User: The target is osmotically inducible protein C from Actinomycetes: MHIGSESVEGVFTPGELLKIALAACTGMSSDVPLSRRLGDDYSATVEVSGTADRENELYPELNEILRVDLSAMDPEAQQRLLTVVERAIDKVCTVGRTLKAGTAINLDIDVDA

The starting antibody Fv is: VH: QVQLVQSGAEVKKPGSSVKVSCKASGGTSTNKITSWVRQAPGQGLEWMGWINIYNGKTNYAQKFQGRVIITADESSNTAYMELNSLKSEDTAVYYCAKMRYLAKGSGGQGGVLVLAIWGQGTMVTVSS VL: DIVLTQTPLSLPVSLGDQASISCRSSQSLVDSNGNNYLHWYLQKPGQSPKLLIYKVSNRASGVPDRFSGSGSGTDFTLKISRVEAEDLGVYFCSQNLRKFRLTFGAGTKLELK

Structure prediction before any mutation:
Amino acid sequence: MHIGSESVEGVFTPGELLKIALAACTGMSSDVPLSRRLGDDYSATVEVSGTADRENELYPELNEILRVDLSAMDPEAQQRLLTVVERAIDKVCTVGRTLKAGTAINLDIDVDA
Amino acid sequence: QVQLVQSGAEVKKPGSSVKVSCKASGGTSTNKITSWVRQAPGQGLEWMGWINIYNGKTNYAQKFQGRVIITADESSNTAYMELNSLKSEDTAVYYCAKMRYLAKGSGGQGGVLVLAIWGQGTMVTVSS
Amino acid sequence: DIVLTQTPLSLPVSLGDQASISCRSSQSLVDSNGNNYLHWYLQKPGQSPKLLIYKVSNRASGVPDRFSGSGSGTDFTLKISRVEAEDLGVYFCSQNLRKFRLTFGAGTKLELK
């Protein structure tokens, strides 16, 4: 995996990696309830989007879309499954929970290299 | 982003039937449940039933059981509501609506499937 | 079926007034997870109903913060802190607790004095 500036072809930016990490975490956190109800061969996608605030150099908002086919289910079954999925994501997704907490980041610069 | 477009207004005689269509377009459809709700002039909203377009399963309000037939064509993403043995009190605007799962997230405790997308309505007039 | 009783049926106001609308359910709208399945719709003249508030107190997208909902179980209230001309119309409460067999209140017409 390569990390670099936006101008480097084939390389993810740090902001893209943040979004990918959140999407993967959401997908993995939803897997147990989804696979339990839909079988191990279900398909789902997670999309993460957000516009950087260039003045403050942050993402003020990240938006997730979990896409999963529930066409065969009646509304009550859909509601029950989605409740469980949402709770699993809220409790299990470390990346999402870390972002929501605003985790402290400590920098030390070692000048003896 | 999903839009529901209904068939046009109809004028019917008592004792006849009406069939109203509702086509979903303008997005990836992930929810196959389509509900029908009517509103007589100057009156409130009255749920008639829903259909799952994918498998044809229906659930009807007790008031309309035996008179309403809700059907679907999955290939065209279209639902139909047919109301038989029309009477003057069936004069109403007939709406189709679809659910969205809304999970706007304070506390992270459960979204809800709720009717959030409504068609433009179809006026059905039963002249007595 | 679950009966929803709205009061008042007509609510004349002046612009800038506070408005309050009550919805009482014949049965508790709480599911086993503690969620109340009570929603509010606004229908402006000549328009389809639009979702205003879902699950008692959550504003739908684009709904101003002058709208608030409260209550639980069988008693629910919609409040408008300062009525504006665009708020005029008919307000309906609705429930979808079981099998998505929906019912609606009779409506409250918010109109100018």
């Amino acid at each position: 995996m390569h990390i670099g500036s936006e101008s480097v072809e084939g390389v993810f930016t740090p902001g893209e990696l943040l979004k990918i990490a959140l999407a993967a975490c959401t997908g993995m956190s939803s897997d147990v309830p989804l696979s339990r109800r839909l079988g191990d061969d279900y398909s789902a996608t997670v999309e993460v989007s957000g516009t950087a605030d260039r003045e403050n150099e942050l993402y003020p908002e990240l938006n997730e879309i979990l896409r999963v086919d529930l066409s065969a289910m009646d509304p009550e079954a859909q509601q029950r499954l989605l409740t469980v999925v949402e709770r699993a994501i809220d409790k299990v997704c470390t990346v999402g929970r870390t972002l929501k907490a605003g985790t402290a980041i400590n920098l030390d610069i070692d000048v003896d290299a | 982003q999903v839009q529901l477009v209904q068939s046009g207004a109809e004028v019917k005689k008592p004792g006849s039937s009406v069939k109203v269509s509702c086509k979903a377009s303008g997005g990836t459809s992930t929810n196959k449940i389509t509900s029908w709700v009517r509103q007589a002039p100057g009156q409130g909203l009255e749920w008639m039933g829903w259909i799952n377009i994918y498998n044809g399963k229906t659930n009807y309000a007790q008031k309309f059981q035996g008179r309403v037939i809700i059907t679907a064509d999955e290939s065209s993403n279209t639902a139909y509501m047919e109301l038989n043995s029309l009477k003057s009190e069936d004069t109403a605007v007939y709406y189709c609506a679809k659910m969205r799962y809304l999970a706007k997230g304070s506390g992270g405790q459960g979204g809800v499937l709720v009717l959030a997308i409504w068609g433009q309505g179809t006026m059905v007039t039963v002249s007595s | 079926d679950i009966v929803l009783t709205q009061t008042p049926l007509s609510l004349p106001v002046s612009l800038g007034d506070q408005a309050s609308i009550s919805c009482r359910s014949s049965q508790s709208l709480v599911d086993s997870n503690g969620n109340n399945y009570l929603h509010w719709y606004l229908q402006k003249p000549g328009q389809s109903p639009k979702l205003l508030i879902y699950k008692v107190s959550n504003r739908a997208s684009g709904v101003p913060d002058r709208f608030s909902g409260s209550g639980s179980g069988t008693d629910f209230t919609l409040k408008i802190s300062r009525v504006e001309a665009e708020d005029l119309g008919v307000y309906f409460c609705s429930q979808n607790l079981r099998k998505f067999r929906l019912t609606f209140g009779a409506g409250t017409k918010l109109e100018l004095k």

Advisor: Every structure and binding outcome here comes from computation rather than experiment.

User: Numbering each chain sequentially, with target residues unprefixed, what do H:tyrosine 101 to serine and L:phenylalanine 100 to leucine do?

Advisor: H:Tyr101 lies against Leu82 and hydrogen-bonds to its backbone and to Glu86; L:Phe100 contacts Pro75. Predicted binding is sharply reduced, and no reliable pose emerges. Losing either aromatic ring could be responsible.

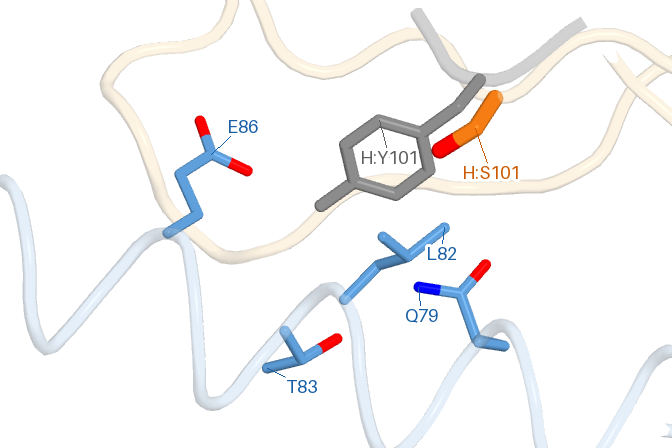
H:tyrosine 101 (gray) to serine (orange), overlaid on the earlier pose beside target Leu82 and Glu86 (blue). In every panel, a dashed line is a polar contact in that particular model; the text follows the consensus of the predictions, so the two can differ.

User: What about H:tyrosine 101 to tryptophan with H:glycine 110 to serine?

Advisor: The tyrosine engages Leu82 and Glu86, while H:Gly110 grazes Glu86. The modelled interface improves, making this design the current lead. H:Trp101 spreads across Gln79, Leu82 and Glu86; H:Ser110 only brushes Thr83 and Glu86. The broader ring may cover this helix better, though neither substitution is isolated.

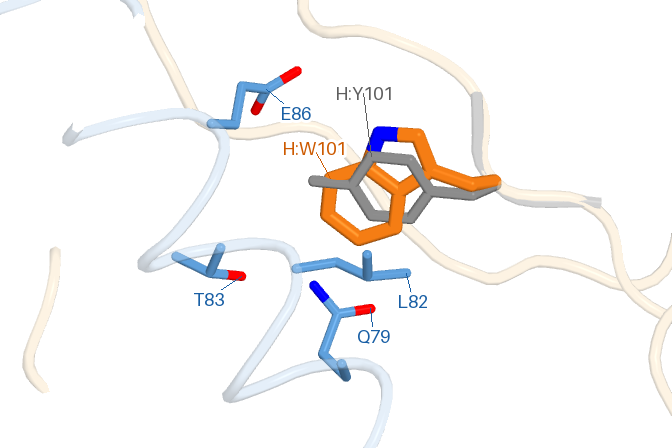
H:tyrosine 101 to tryptophan, beside Gln79, Leu82 and Glu86.

User: And H:asparagine 31 to serine with H:lysine 104 to arginine?

Advisor: H:Asn31 hydrogen-bonds to Gln78; H:Lys104 contacts Glu86 and forms a salt bridge with Asp90. The pair is predicted to destabilize the complex severely, leaving its geometry uncertain. Arginine keeps the charge, so its shape or serine's shorter reach may be at fault.

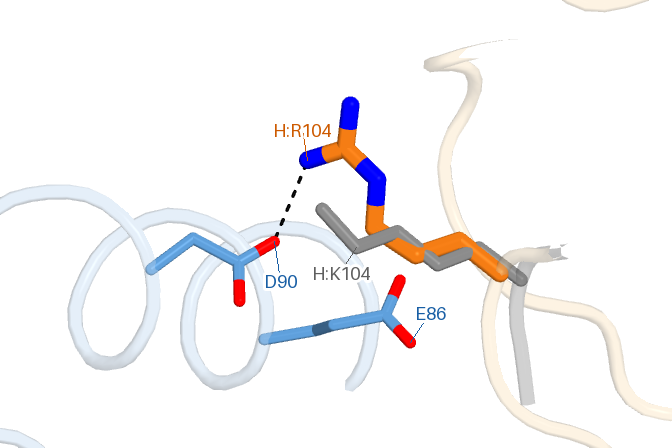
H:lysine 104 to arginine, near Glu86 and Asp90.

User: What happens with H:alanine 103 to serine, H:serine 106 to tryptophan and H:glycine 107 to threonine?

Advisor: H:Ala103 skims Glu86, and the others lack persistent contacts. Predicted binding is improved, and this becomes the current lead. H:Ser103 hydrogen-bonds to Glu86, as H:Trp101 now does, and H:Thr107 grazes Asp90. H:Trp106 settles against Ile89, Asp90, Cys93, Gly96, Arg97 and Lys100, its backbone hydrogen-bonding to Lys100. Covering that surface plausibly helps, although the substitutions cannot be credited separately.

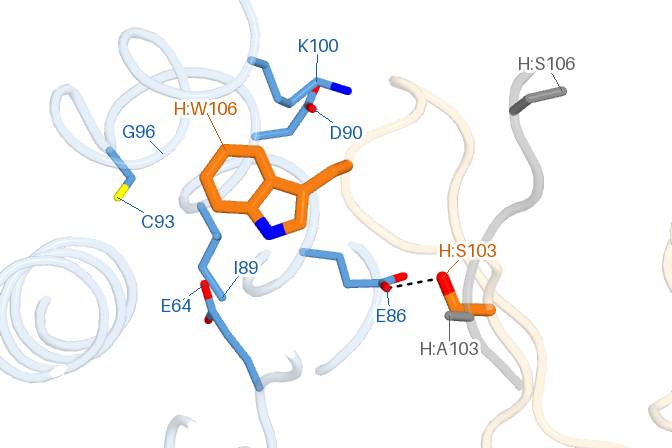
H:serine 106 to tryptophan and H:alanine 103 to serine, shown in the new pose with Glu86, Ile89 and Lys100.

User: How about H:serine 110 to asparagine, H:glycine 111 to leucine and H:valine 112 to isoleucine?

Advisor: H:Ser110 hydrogen-bonds to Thr83, the H:Gly111 backbone bonds to Gln79 and Glu86, and H:Val112 brushes Gln79. The modelled interface deteriorates badly. H:Leu111 contacts Leu82 and Glu86, but those hydrogen bonds vanish and the antibody shifts. Glycine's small size probably lets the loop hug the helix.

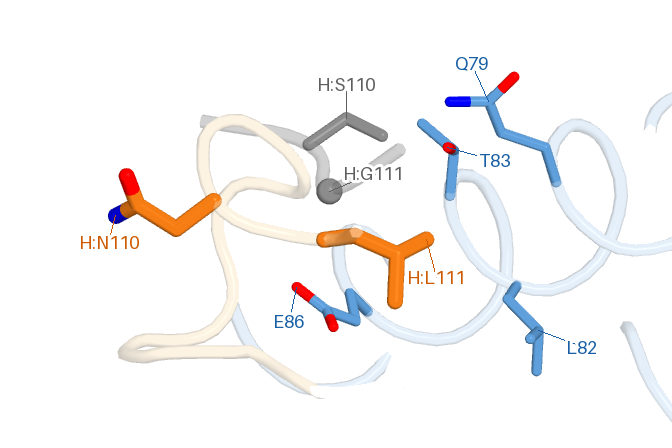
H:glycine 111 to leucine and H:serine 110 to asparagine, near Gln79, Thr83 and Glu86.

User: And H:asparagine 31 to serine, H:tryptophan 101 to arginine and H:tryptophan 106 to valine?

Advisor: H:Asn31 bonds to Gln78, and the tryptophans cover the Leu82 and Ile89 patches. Predicted binding is greatly reduced, with no trustworthy placement. Lost aromatic surface is a likely contributor.

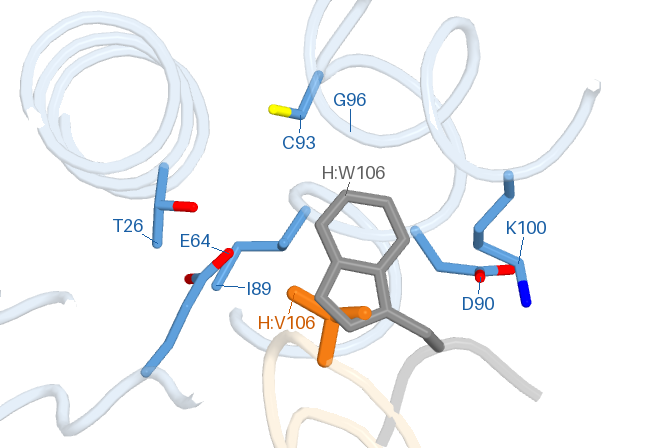
H:tryptophan 106 to valine, overlaid on the earlier pose near Ile89 and Cys93.

User: What of H:serine 103 to lysine, H:leucine 113 to isoleucine and L:tyrosine 37 to histidine?

Advisor: H:Ser103 bonds to Glu86, H:Leu113 touches Pro75, Gln78 and Gln79, and L:Tyr37 meets Gln79. This set is predicted to destabilize the complex strongly. Without a dependable pose, the cause stays unresolved.

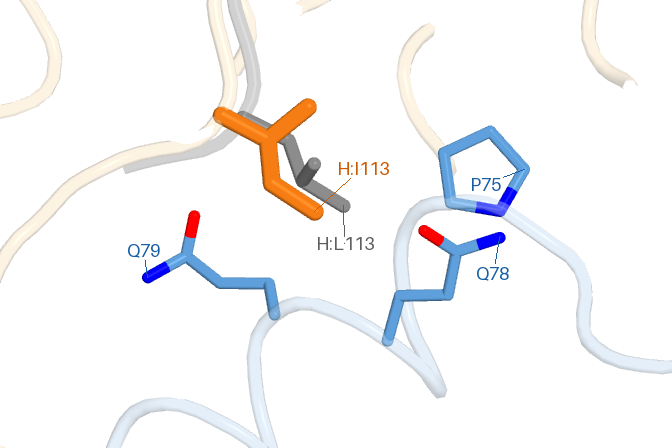
H:leucine 113 to isoleucine, beside Pro75, Gln78 and Gln79.

User: How do H:serine 103 to leucine, H:tryptophan 106 to phenylalanine and H:leucine 113 to tyrosine fare?

Advisor: The original residues engage Glu86, the Ile89 patch and the Pro75 region, respectively. Predicted binding is much reduced, and the new contacts are uncertain. A missing hydroxyl, a smaller ring or crowding near Pro75 could each matter.

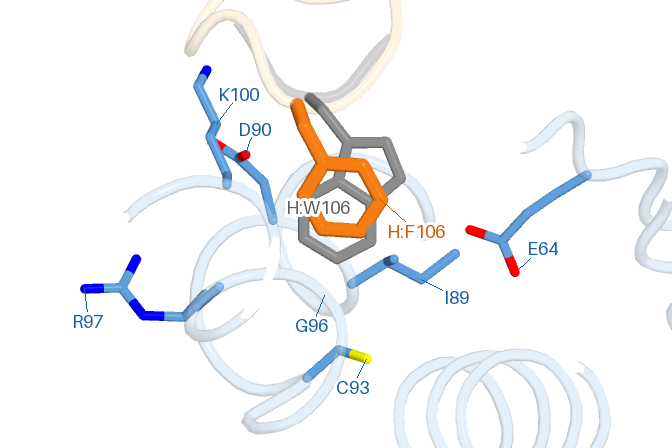
H:tryptophan 106 to phenylalanine, near Ile89, Cys93 and Lys100.

User: What about H:lysine 32 to histidine, H:isoleucine 33 to valine and H:asparagine 55 to tryptophan?

Advisor: H:Lys32 rests on Ser71, H:Ile33 on Pro75, and H:Asn55 grazes Ala72. The modelled interface deteriorates markedly. Yet the Ser71 and Pro75 contacts persist, and H:Trp55 hydrogen-bonds to the Ala72 backbone, so the contacts do not explain the loss.

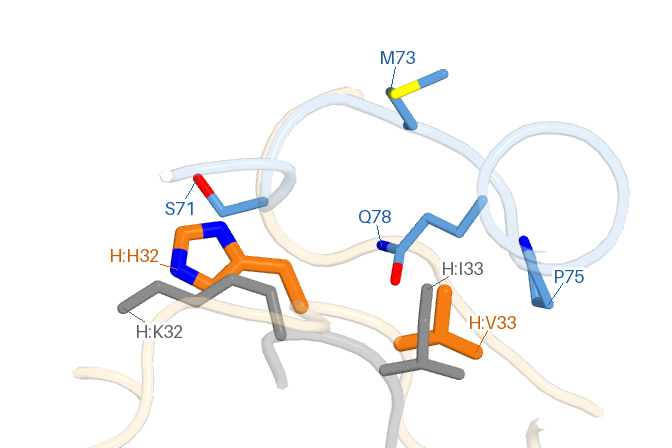
H:isoleucine 33 to valine and H:lysine 32 to histidine, beside Ser71 and Pro75.

User: And H:lysine 32 to serine, H:tryptophan 50 to methionine and H:glycine 111 to glutamine?

Advisor: H:Lys32 meets Ser71, H:Trp50 covers Asp74 and Pro75, and H:Gly111 bonds to Gln79 and Glu86. Predicted binding is steeply reduced, with no clear arrangement. Replacing the glycine may again obstruct the loop, though lost packing elsewhere could contribute.

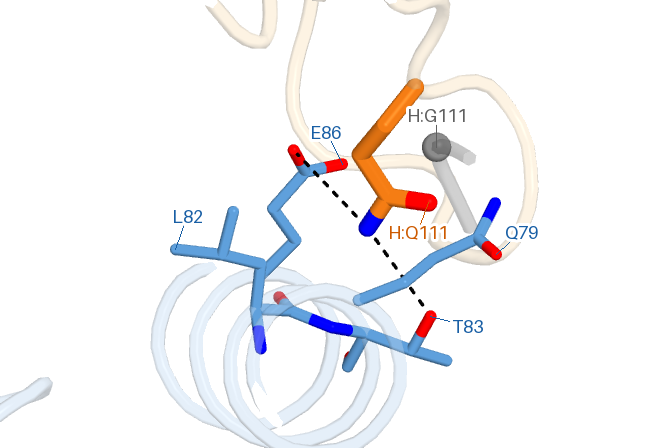
H:glycine 111 to glutamine, near Gln79 and Glu86.

User: What follows from H:tyrosine 54 to glycine with H:lysine 57 to threonine?

Advisor: H:Tyr54 lies over Ser71 and Ala72; H:Lys57 skims Asp74. The modelled interface deteriorates. H:Gly54 scarcely reaches Ser71 and H:Thr57 has no lasting contact, losses that apparently outweigh a new bond from H:Asn55 to the Ala72 backbone.

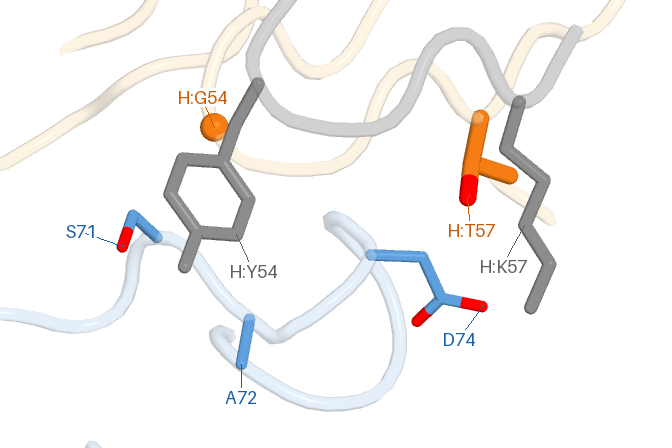
H:tyrosine 54 to glycine and H:lysine 57 to threonine, beside Ser71, Ala72 and Asp74.

User: How about H:tyrosine 54 to asparagine, H:tryptophan 101 to arginine and H:tryptophan 106 to valine?

Advisor: These rings cover the Ser71, Leu82 and Ile89 patches. Replacing them is predicted to destabilize the complex greatly. No convincing pose remains, consistent with a reliance on aromatic packing.

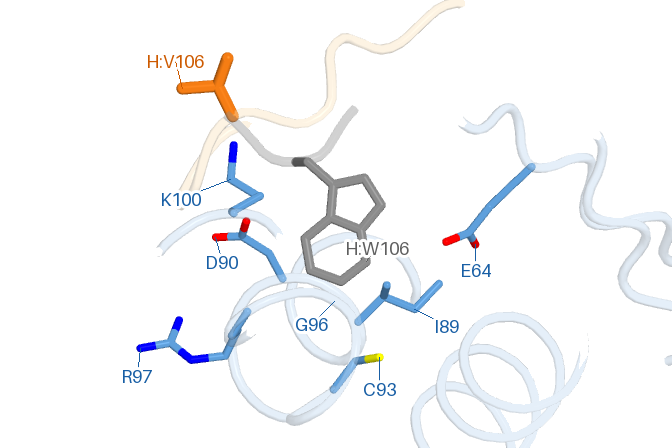
H:tryptophan 106 to valine, overlaid on the earlier pose near Ile89 and Arg97.

User: And H:lysine 57 to asparagine, H:valine 112 to threonine and L:asparagine 33 to aspartate?

Advisor: The originals lightly touch Asp74, Gln79 and Arg87, respectively. The combination is predicted to stabilize the complex and becomes the current lead. H:Asn57 hydrogen-bonds to Asp74, joined by H:Asn52 and H:Asn55. H:Thr112 bonds to Gln79, which H:Leu113 releases, and L:Asp33 has no stable partner. Better-matched hydrogen bonding probably explains the gain.

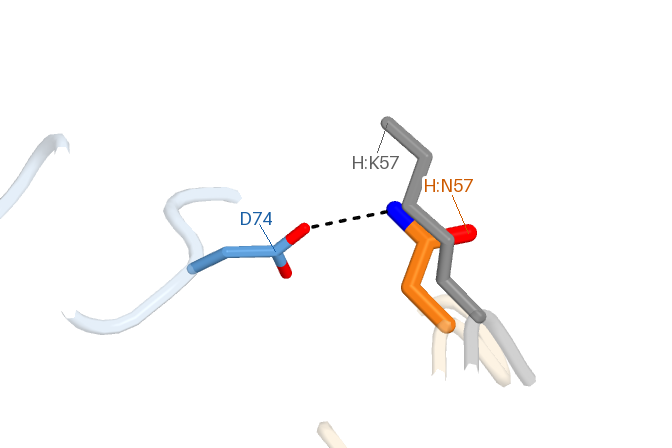
H:lysine 57 to asparagine, beside Asp74.

User: What of H:tyrosine 54 to asparagine, H:tryptophan 101 to serine and H:leucine 113 to asparagine?

Advisor: H:Tyr54 covers Ser71 and Ala72, H:Trp101 the Leu82 patch, and H:Leu113 Pro75 and Gln78. Predicted binding is drastically reduced, leaving the pose undefined. Small polar groups presumably cannot replace that packing.

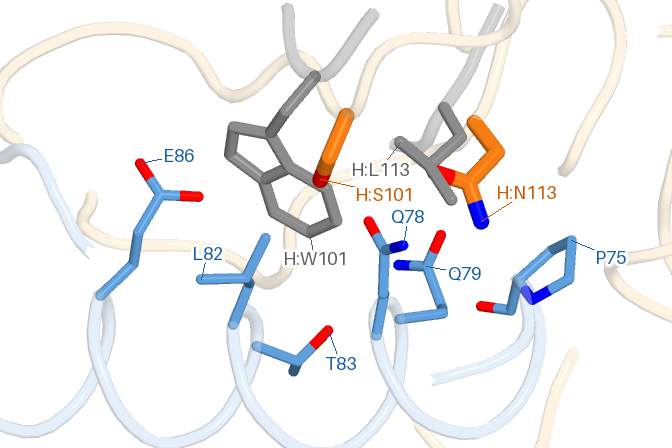
H:tryptophan 101 to serine and H:leucine 113 to asparagine, overlaid on the earlier pose near Pro75 and Leu82.

User: How does H:isoleucine 33 to phenylalanine with H:leucine 113 to asparagine fare?

Advisor: Both originals touch Pro75, and the leucine also meets Gln78. The modelled interface deteriorates. H:Phe33 contacts Asp74, Pro75 and Gln78, while H:Asn113 bonds to Gln78 but leaves Pro75. H:Asn31 loses its Gln78 bond, suggesting an unfavorable exchange.

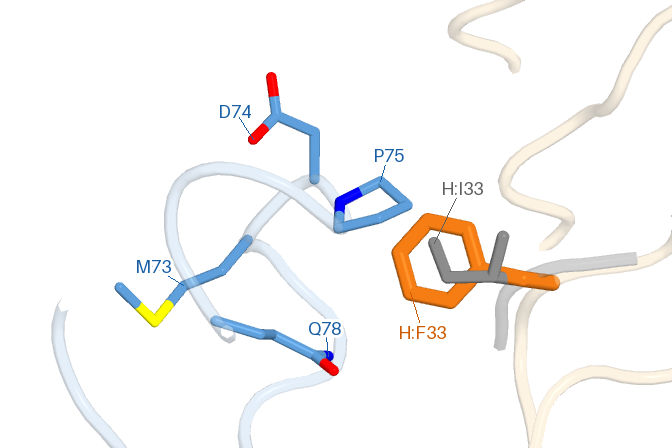
H:isoleucine 33 to phenylalanine, beside Asp74, Pro75 and Gln78.

User: What about H:serine 103 to lysine with L:phenylalanine 100 to asparagine?

Advisor: H:Ser103 bonds to Glu86; L:Phe100 spans Pro75, Glu76 and Gln79. Predicted binding is heavily reduced. H:Lys103 forms salt bridges with Glu86 and Asp90, and L:Asn100 bonds to Glu76. These seemingly cannot offset losing the ring's packing and the hydrogen bonds from H:Trp106 to Glu64 and H:Gly108 to Asp90.

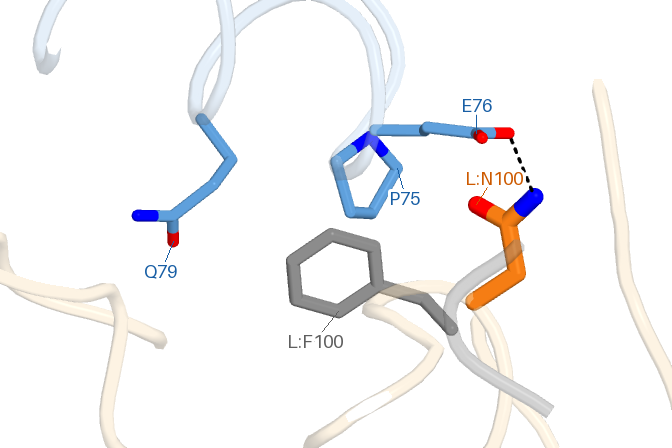
L:phenylalanine 100 to asparagine, near Pro75, Glu76 and Gln79.

User: And H:glycine 105 to tyrosine, H:glycine 108 to alanine and H:threonine 112 to aspartate?

Advisor: H:Gly105 grazes Glu86, the H:Gly108 backbone bonds to Asp90, and H:Thr112 bonds to Gln79. The modelled interface deteriorates severely. H:Asp112 keeps its bond, but those from H:Gly108 to Asp90, H:Trp106 to Glu64 and H:Gly111 to Gln79 disappear. The loop may need its glycines' flexibility, or tolerate added negative charge poorly.

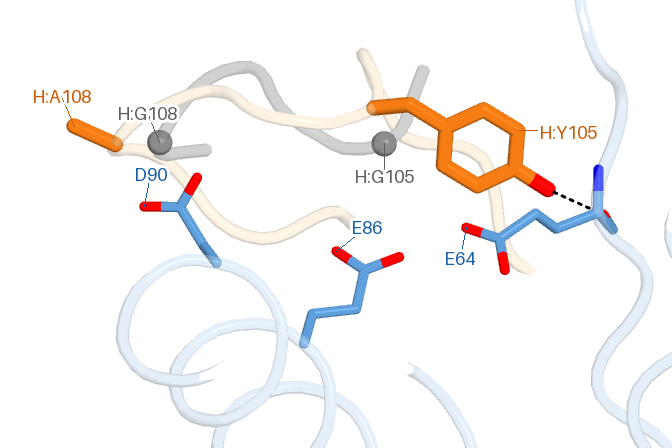
H:glycine 108 to alanine and H:glycine 105 to tyrosine, near Glu64, Glu86 and Asp90.

User: Which design is best overall?

Advisor: Predicted binding is greatly improved over the start in the design carrying H:Asn57, H:Trp101, H:Ser103, H:Trp106, H:Thr107, H:Ser110, H:Thr112 and L:Asp33: VH: QVQLVQSGAEVKKPGSSVKVSCKASGGTSTNKITSWVRQAPGQGLEWMGWINIYNGNTNYAQKFQGRVIITADESSNTAYMELNSLKSEDTAVYYCAKMRWLSKGWTGQSGTLVLAIWGQGTMVTVSS VL: DIVLTQTPLSLPVSLGDQASISCRSSQSLVDSDGNNYLHWYLQKPGQSPKLLIYKVSNRASGVPDRFSGSGSGTDFTLKISRVEAEDLGVYFCSQNLRKFRLTFGAGTKLELK

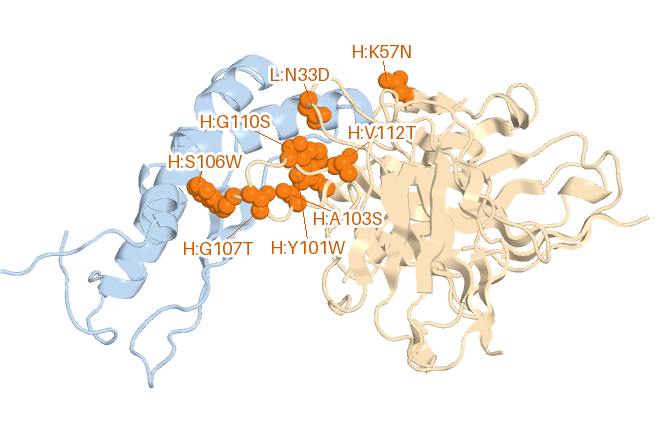
The final complex, with the target pale blue, the binder pale orange and substituted side chains as orange spheres.

User: What does this target want from a binder?

Advisor: The predictions favor broad aromatic rings on its helices: H:Trp101 over Leu82, and H:Trp106 around Ile89 and Cys93. They also favor hydrophobic packing around Pro75 from H:Ile33, H:Trp50, H:Leu113 and L:Phe100, with H:Tyr54 covering Ser71 and Ala72.

At polar sites they favor compact, neutral hydrogen-bond donors: H:Asn57 for Asp74, H:Ser103 for Glu86, H:Thr112 for Gln79 and H:Asn31 for Gln78. They argue against shrinking the aromatics, adding side chains at H:Gly108 or H:Gly111, or assuming that extra salt bridges help. Since every design combines substitutions, each positional preference remains an inference.